# Side-chain swaps in a nanobody against a CRM domain-containing protein

The starting design was a nanobody modelled against a CRM domain-containing protein from Lactobacillaceae. Every structure and every verdict on binding here came from computation, not from experiment.

Target sequence: MIIKGKKNSFLRGKAQTIKPLIQIGHEGLSDNLLDQIELQVNKNELIKISLLQNTMVDANGLIDALTEFDDQIVPVQTIGSKVVIYKKAPKIKNRKISLELEKI

Starting nanobody: QGQLVESGGGLVQPGGSLRLSCADAGDLSSKFLSAWYRQAPGKERELVARILSLGITAYADFVKGRFTISRDNAKSTLYLQMNSLKPEDTAMYYCARGKTRNPDEYYWGQGTRVTVSA

Modelled complex:
């Protein structure tokens, strides 16, 4: 799934003020880390992930693993060592950014 | 149908070992994930092990290090090494492949039967 145009610009704008929730270090990706990312994106809809200097994981590898893990995850932006992803929350109570996107 | 063909099932004593194989005769993309599921009589089909296309593995809690999933991309073959088998492992074992973890879009084999009894 890909979000383009004004909706992507909106998400990139929102991401400017978001701090990284998850950091990936020398241990790289694991199923447990993917589960943690899924929990956070299901709740917050838009999250930022930091790739620490000592990781063997690059941004493209992270994005490939995430979209294989969950086909509802959308890559939004990669800036330096930070990757931003979006997912419409499965629970209605957590849908905030997704509701704003529908108005655009 | 016939794109995924499991083999290696059979009757084994508790504590024994089996190696299941799944041939991908349809040569599905190497970027697909692969998984083993099982279904015991009267139970729902459940994940046993999964390997993502990038090699990240996950195992059901009941596996507890007894099983190992692996894949040989050159042979388009998925394996499940099953050690320390228990009667509770008796089930039909299914090979599955898909683009994501969404099982509604998986390609499924027909299964191979594993029976663990004294």
């Amino acid at each position: 799934m890909i979000i383009k145009g004004k909706k992507n610009s909106f998400l990139r704008g929102k991401a400017q003020t978001i701090k990284p929730l998850i950091q990936i270090g020398h241990e790289g990706l694991s199923d447990n880390l993917l589960d943690q990312i899924e929990l956070q994106v299901n709740k917050n809809e838009l999250i930022k992930i930091s790739l620490l200097q000592n990781t063997m994981v690059d941004a493209n590898g992270l994005i490939d693993a995430l979209t294989e893990f969950d086909d509802q995850i959308v890559p939004v932006q990669t800036i330096g060592s930070k990757v931003v992803i979006y997912k419409k929350a499965p629970k209605i109570k957590n849908r905030k950014i997704s509701l704003e996107l529908e108005k655009i | 149908q016939g794109q995924l063909v499991e083999s290696g099932g059979g009757l084994v004593q508790p504590g024994g070992s089996l190696r299941l194989s799944c041939a991908d005769a349809g040569d599905l993309s190497s970027k697909f994930l692969s998984a083993w599921y099982r279904q015991a009589p009267g139970k729902e089909r459940e994940l046993v092990a999964r390997i993502l296309s990038l090699g990240i593995t996950a195992y059901a809690d009941f596996v507890k290090g007894r099983f190992t999933i692996s894949r040989d991309n050159a042979k388009s073959t998925l394996y499940l090494q099953m050690n320390s088998l228990k009667p509770e492992d008796t089930a039909m074992y299914y090979c599955a492949r898909g683009k994501t973890r969404n099982p509604d879009e998986y390609y499924w084999g027909q299964g191979t039967r594993v029976t663990v009894s004294a």

Residues are numbered sequentially along each chain, not by an antibody scheme. The nanobody sat across an acidic, largely helical face of the target. From CDR2, Arg50 formed a salt bridge with target Asp31, Ala58 rested on that same aspartate, and Ile56 lay against target Leu29, Ser30, Asp31 and Leu34.

All three binding loops met at target Glu68, which made hydrogen bonds with the binder's Leu33, Ser53 and Arg101 and touched its Leu52 and Thr100. In CDR3, Thr100 also reached target Asp71, while Arg101 engaged target Glu38 and Phe69. Each mutant was made from the best design so far, called the working design, and compared with it.

1. Following Arg101Ser, the target was predicted to be bound far worse than by the starting design. The arginine had formed a salt bridge with target Glu38, hydrogen-bonded to the backbones of Glu68 and Phe69, and leaned on Phe69. Serine has neither its reach nor its charge, and the mutant could not be placed reliably on the target.

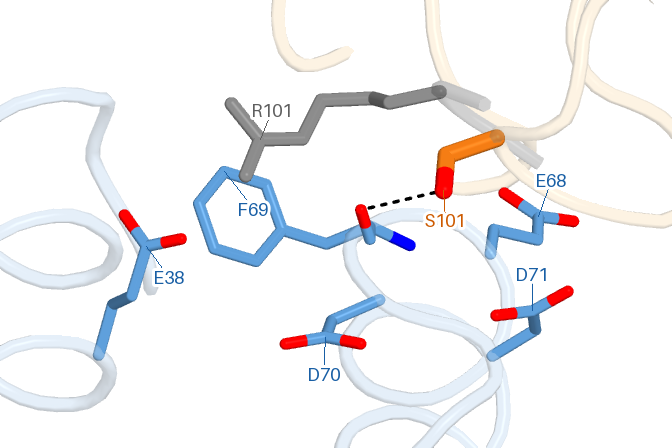
Arg101Ser near target Glu38, Glu68 and Phe69, with the old side chain gray, the new one orange and target residues blue. In every panel, a dashed line is a polar contact in that particular model; the text counts only contacts that most of the models share.

2. For Leu28Thr, predicted binding was higher, and this mutant became the working design. The swap put a smaller, more polar side chain in CDR1. Neither residue kept up a contact with the target, so the contacts did not explain the gain.

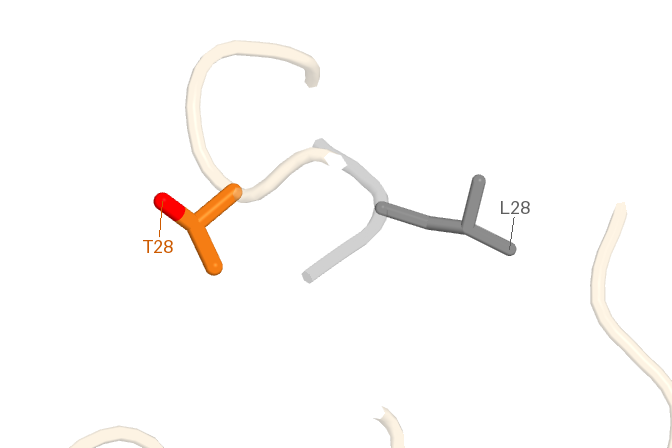
Leu28Thr, with the old binder laid onto the new pose and no target residue near enough to draw.

3. Relative to the working design, Ser53Pro was expected to bind far worse. This CDR2 serine had held target Glu68 with two hydrogen bonds, one from its backbone and one from its side chain. Proline lacks both an amide hydrogen and a hydroxyl, which may be why no convincing complex emerged.

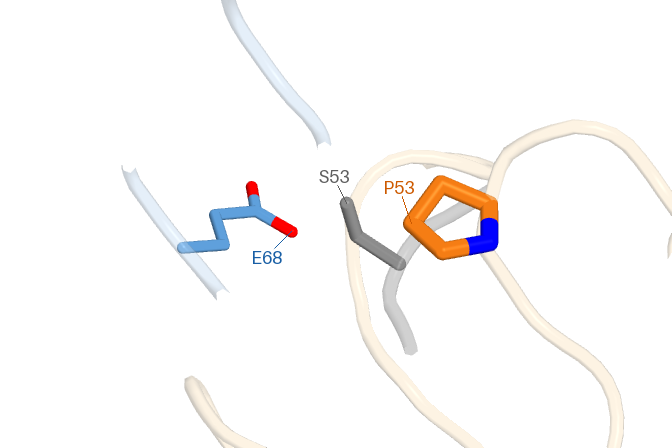
Ser53Pro beside target Glu68.

4. Adding Arg101Tyr to the binder made modelled binding far weaker, with no dependable pose. Tyrosine is large and can form hydrogen bonds, but it offers no positive charge to target Glu38. Bulk alone apparently could not replace the arginine's links to Glu38, Glu68 and Phe69.

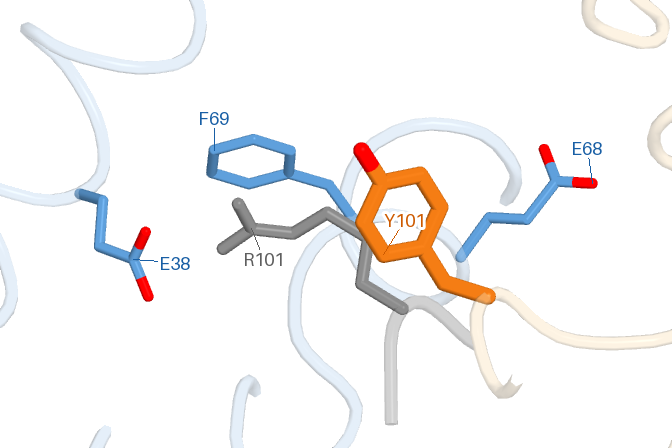
Arg101Tyr with target Glu38, Glu68 and Phe69.

5. Following Lys31Tyr, the target was predicted to be held far less well. In the working design, this CDR1 lysine formed a salt bridge with target Asp64. The neutral ring could not supply that charge pair, a plausible reason why the mutant's position on the target became uncertain.

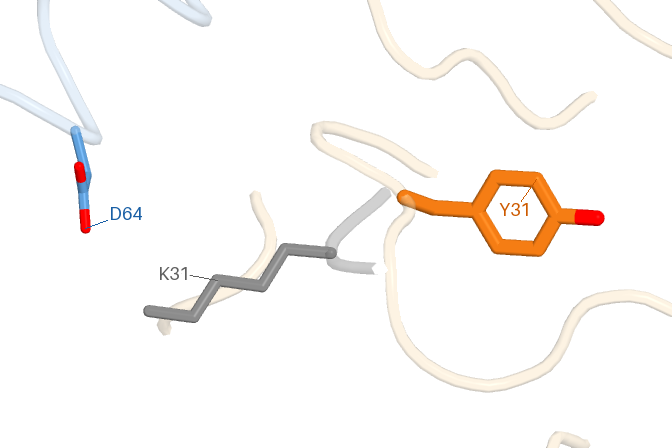
Lys31Tyr near target Asp64, with the mutant laid onto the earlier design's pose.

6. For Thr57Tyr, computed binding was far lower, and no trustworthy pose was found. The CDR2 threonine had only grazed target Asp31, so lost contact explained little. A large ring might have disturbed the loop next to the binder's Ile56, but that remained a guess.

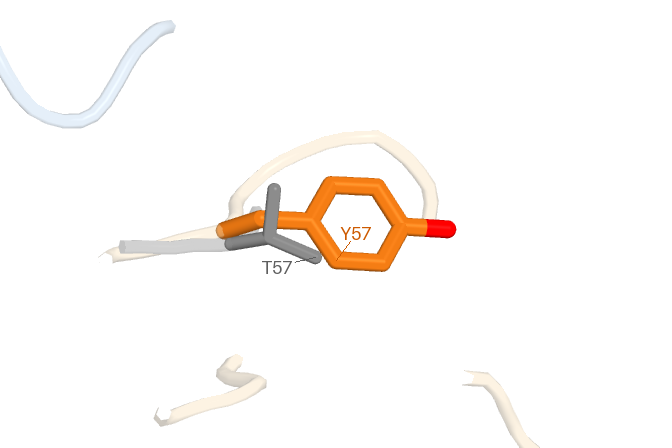
Thr57Tyr laid onto the earlier design's pose, with no target residue close enough to show.

7. Relative to the working design, Lys31Leu was predicted to bind far worse, again without a well-defined complex. Leucine kept a hydrocarbon chain but dropped the amine that had paired with target Asp64. With aromatic and aliphatic replacements faring alike, the positive charge seemed to be what mattered.

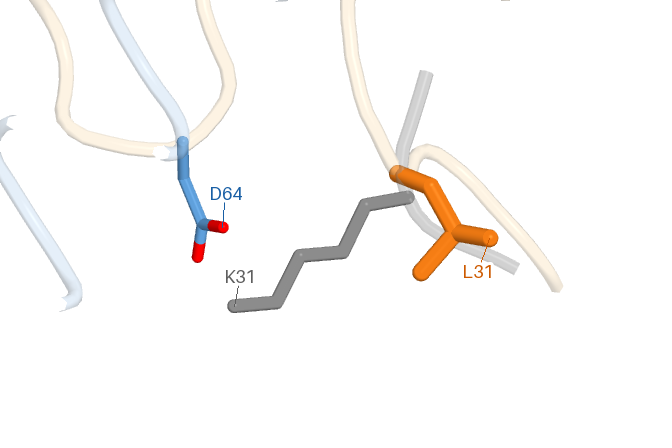
Lys31Leu near target Asp64, overlaid on the earlier design's pose.

8. Adding Leu54Ile made predicted binding tighter, and the swap was carried forward. The CDR2 leucine had rested on target Gly61, whereas isoleucine covered both Gly61 and Ala65, a helical turn apart. Its earlier branch point may fit the shallow surface left by these small residues. Elsewhere, the binder's Lys31 settled against target Asp64 and its Leu52 shifted from Glu68 to Ala65, while its Leu33 gave up the backbone hydrogen bond to Glu68.

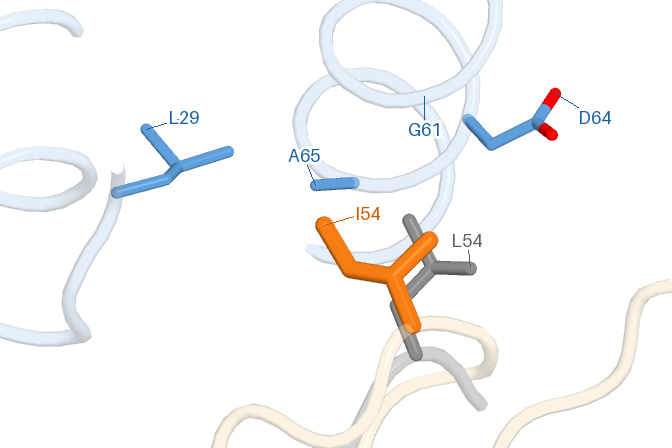
Leu54Ile among target Leu29, Gly61, Asp64 and Ala65.

9. Following Leu33Phe, the target was expected to be bound worse than by the working design. The CDR1 leucine by then only brushed target Glu68. The ring pressed against it, but the binder's Leu52 moved back from Ala65 to Glu68, its Lys31 lost packing on Asp64 and its Ile54 left Gly61. The binder's Glu105 also came close to the like-charged target Asp71. One firmer contact seemed to cost several others.

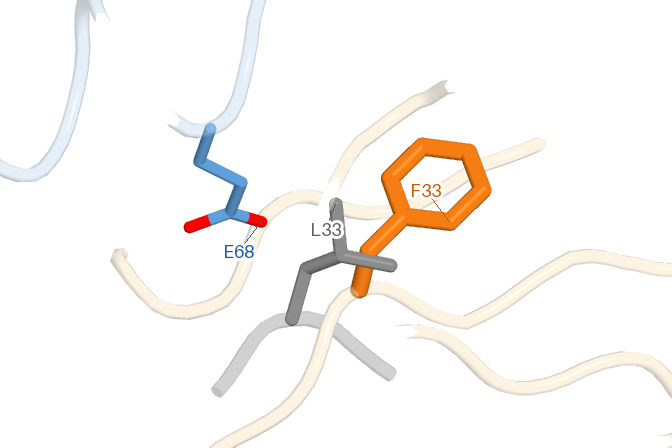
Leu33Phe next to target Glu68.

10. For Arg101Ile, modelled binding was far lower. Isoleucine kept the backbone hydrogen bond with target Glu68 and still lay on Phe69, but lost the Glu38 salt bridge and the bond to the Phe69 backbone. The binder's Lys31 and Leu52 also lost their packing on the target helix. Hydrophobic contact was apparently no substitute for arginine's charged, hydrogen-bonding tip.

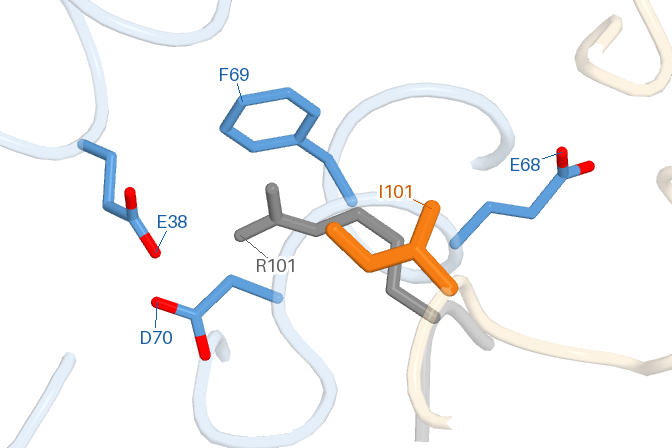
Arg101Ile with target Glu38, Glu68, Phe69 and Asp70.

11. Relative to the working design, Ile54Tyr was computed to bind far worse, and its placement was unreliable. Isoleucine had fitted against target Gly61 and Ala65. A long ring with a polar tip probably needed more room than that close approach allowed.

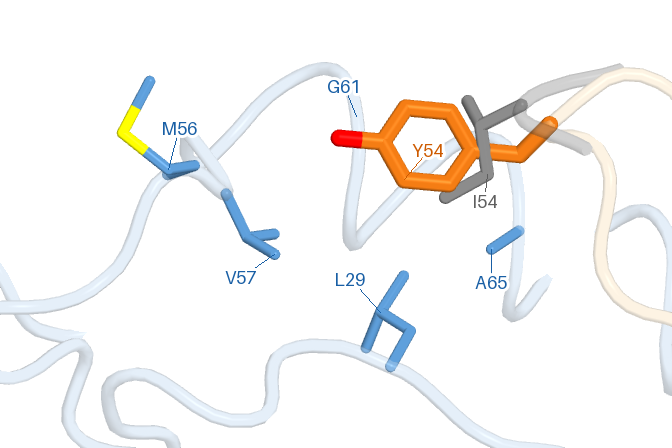
Ile54Tyr with target Leu29, Met56, Val57, Gly61 and Ala65.

12. Adding Ser53Thr made predicted binding far weaker. Both hydrogen bonds to target Glu68 survived, yet the binder lost the packing of Lys31 on target Asp64, Leu52 on Ala65 and Ile54 on Gly61. The extra methyl group may have nudged the loop away from the helix, so even a conservative swap had to be judged by its neighbours too.

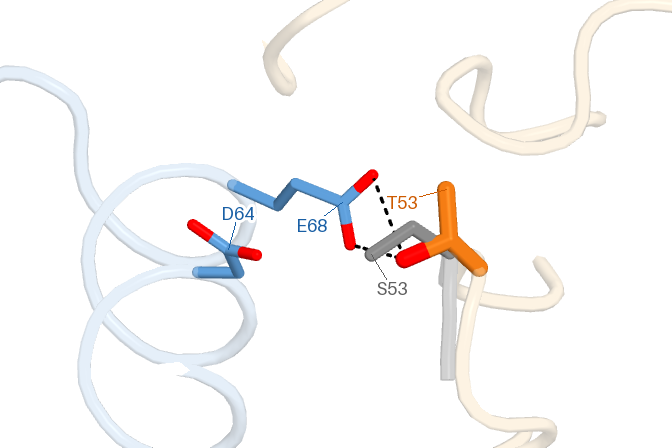
Ser53Thr beside target Asp64 and Glu68.

13. Following Arg50Val, the target was predicted to be bound less well. The arginine's salt bridge with target Asp31 disappeared, and the short, neutral valine made no lasting contact in its place. The binder's Arg101 also lost its bridge to target Glu38, so the cost may have reflected both charge pairs.

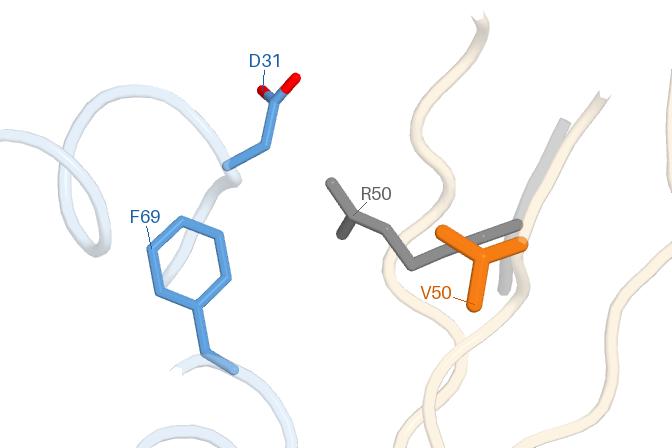
Arg50Val with target Asp31 and Phe69.

14. For Glu105Asn, computed binding was higher, and the swap joined the working design. Neither side chain at this CDR3 position touched the target consistently, so direct contacts offered no explanation. Removing a negative charge may have eased longer-range repulsion from the target's acidic face.

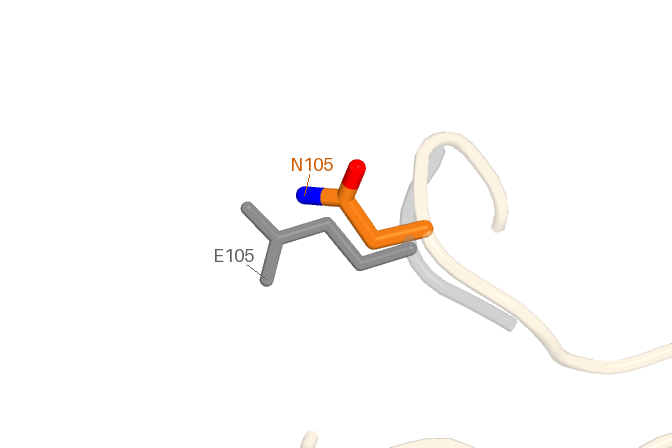
Glu105Asn, with no target residue near enough to appear.

15. Relative to the working design, Ser53Tyr was expected to bind far worse. Tyrosine kept the backbone hydrogen bond to target Glu68 but lost the side-chain one. The binder's Leu33 regained its backbone bond to Glu68, while its Leu52 came off Ala65 and its Ile54 off Gly61. As with threonine, added bulk appeared to spoil the neighbouring fit.

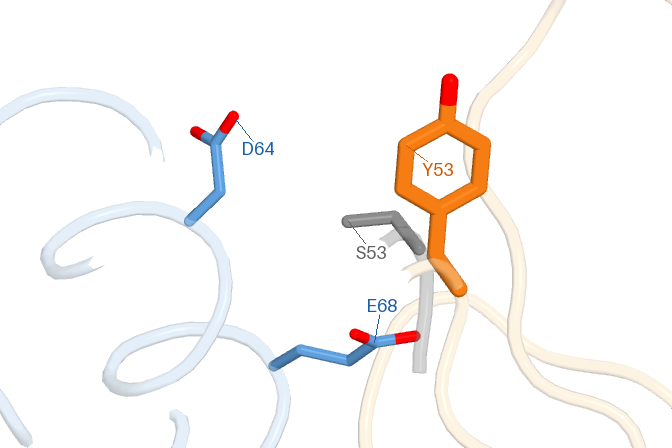
Ser53Tyr near target Asp64 and Glu68.

16. Adding Ser53Glu made modelled binding far weaker and left no credible pose. Where serine's hydroxyl had bonded to target Glu68, the swap introduced a longer, negatively charged side chain. Both crowding and repulsion could have contributed.

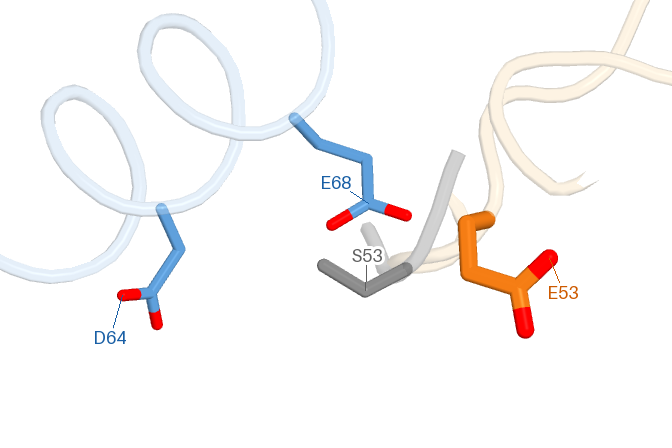
Ser53Glu alongside target Asp64 and Glu68.

17. Following Ile54Phe, the target was predicted to be bound far worse. Phenylalanine still touched target Gly61 and Ala65 and reached Leu29 as well. The binder's Leu33 regained packing and a backbone bond on Glu68, though its Leu52 lost Ala65. These contacts did not account for so large a drop, but together with the tyrosine mutant, the result suggested that rings fit poorly here.

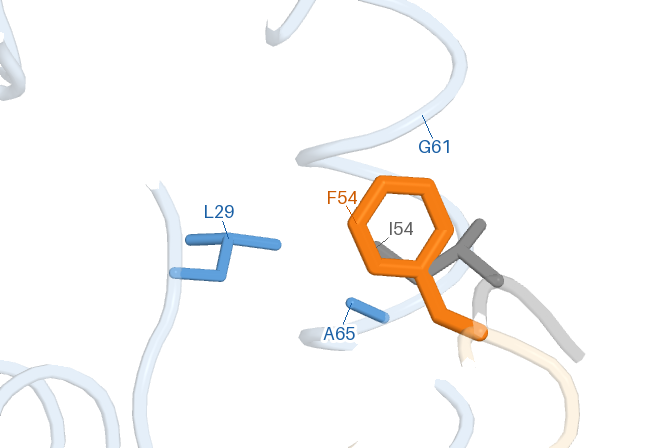
Ile54Phe with target Leu29, Gly61 and Ala65.

18. For Thr100Ser, predicted binding was higher, and the swap was kept. Like threonine, this CDR3 serine lay against target Glu68 and Asp71, but it added a hydrogen bond to Asp71. Losing the methyl group may have freed the hydroxyl to turn toward the carboxylate.

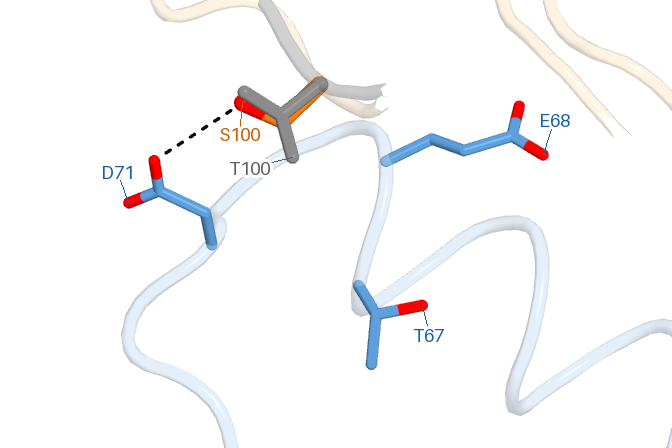
Thr100Ser with target Thr67, Glu68 and Asp71.

The best design overall was Leu28Thr/Leu54Ile/Thr100Ser/Glu105Asn. It was predicted to bind far better than the start, and its interface was modelled with confidence.

Final nanobody: QGQLVESGGGLVQPGGSLRLSCADAGDTSSKFLSAWYRQAPGKERELVARILSIGITAYADFVKGRFTISRDNAKSTLYLQMNSLKPEDTAMYYCARGKSRNPDNYYWGQGTRVTVSA

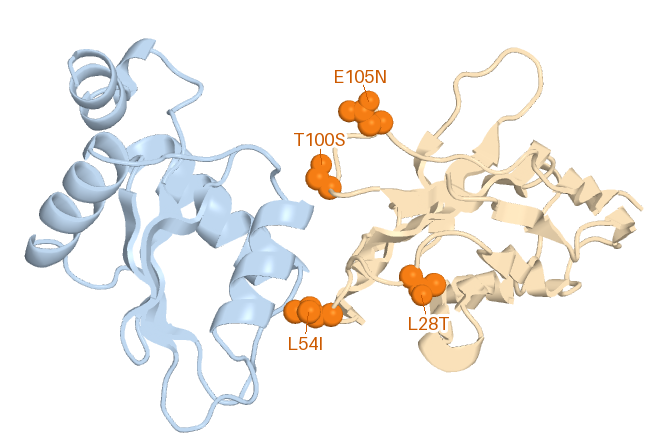
The whole final complex, with the target pale blue, the binder pale orange and side chains that differ from the start as orange spheres.

Against this target, the predictions favored a binder that met acidic residues with positive charges: Lys31 for target Asp64, Arg50 for Asp31, and Arg101 for Glu38, with the last also gripping Glu68 and Phe69. They favored small hydrogen-bonding side chains where the loops came close, with Ser53 on target Glu68 and Ser100 on Asp71, which the binder's Asn102 also bonded in the final model. The binder's aliphatic residues supplied packing, with Leu52 on target Ala65, Ile54 on Gly61 and Ala65, and Ile56 on the patch around Leu29 and Leu34. Outside the direct contacts, neutral polar residues were preferred at binder positions 28 and 105.

The swaps to avoid, by the same predictions, were those that removed any of the three positive charges, replaced Ser53 even with threonine, or put aromatic rings at binder positions 33, 54 or 57.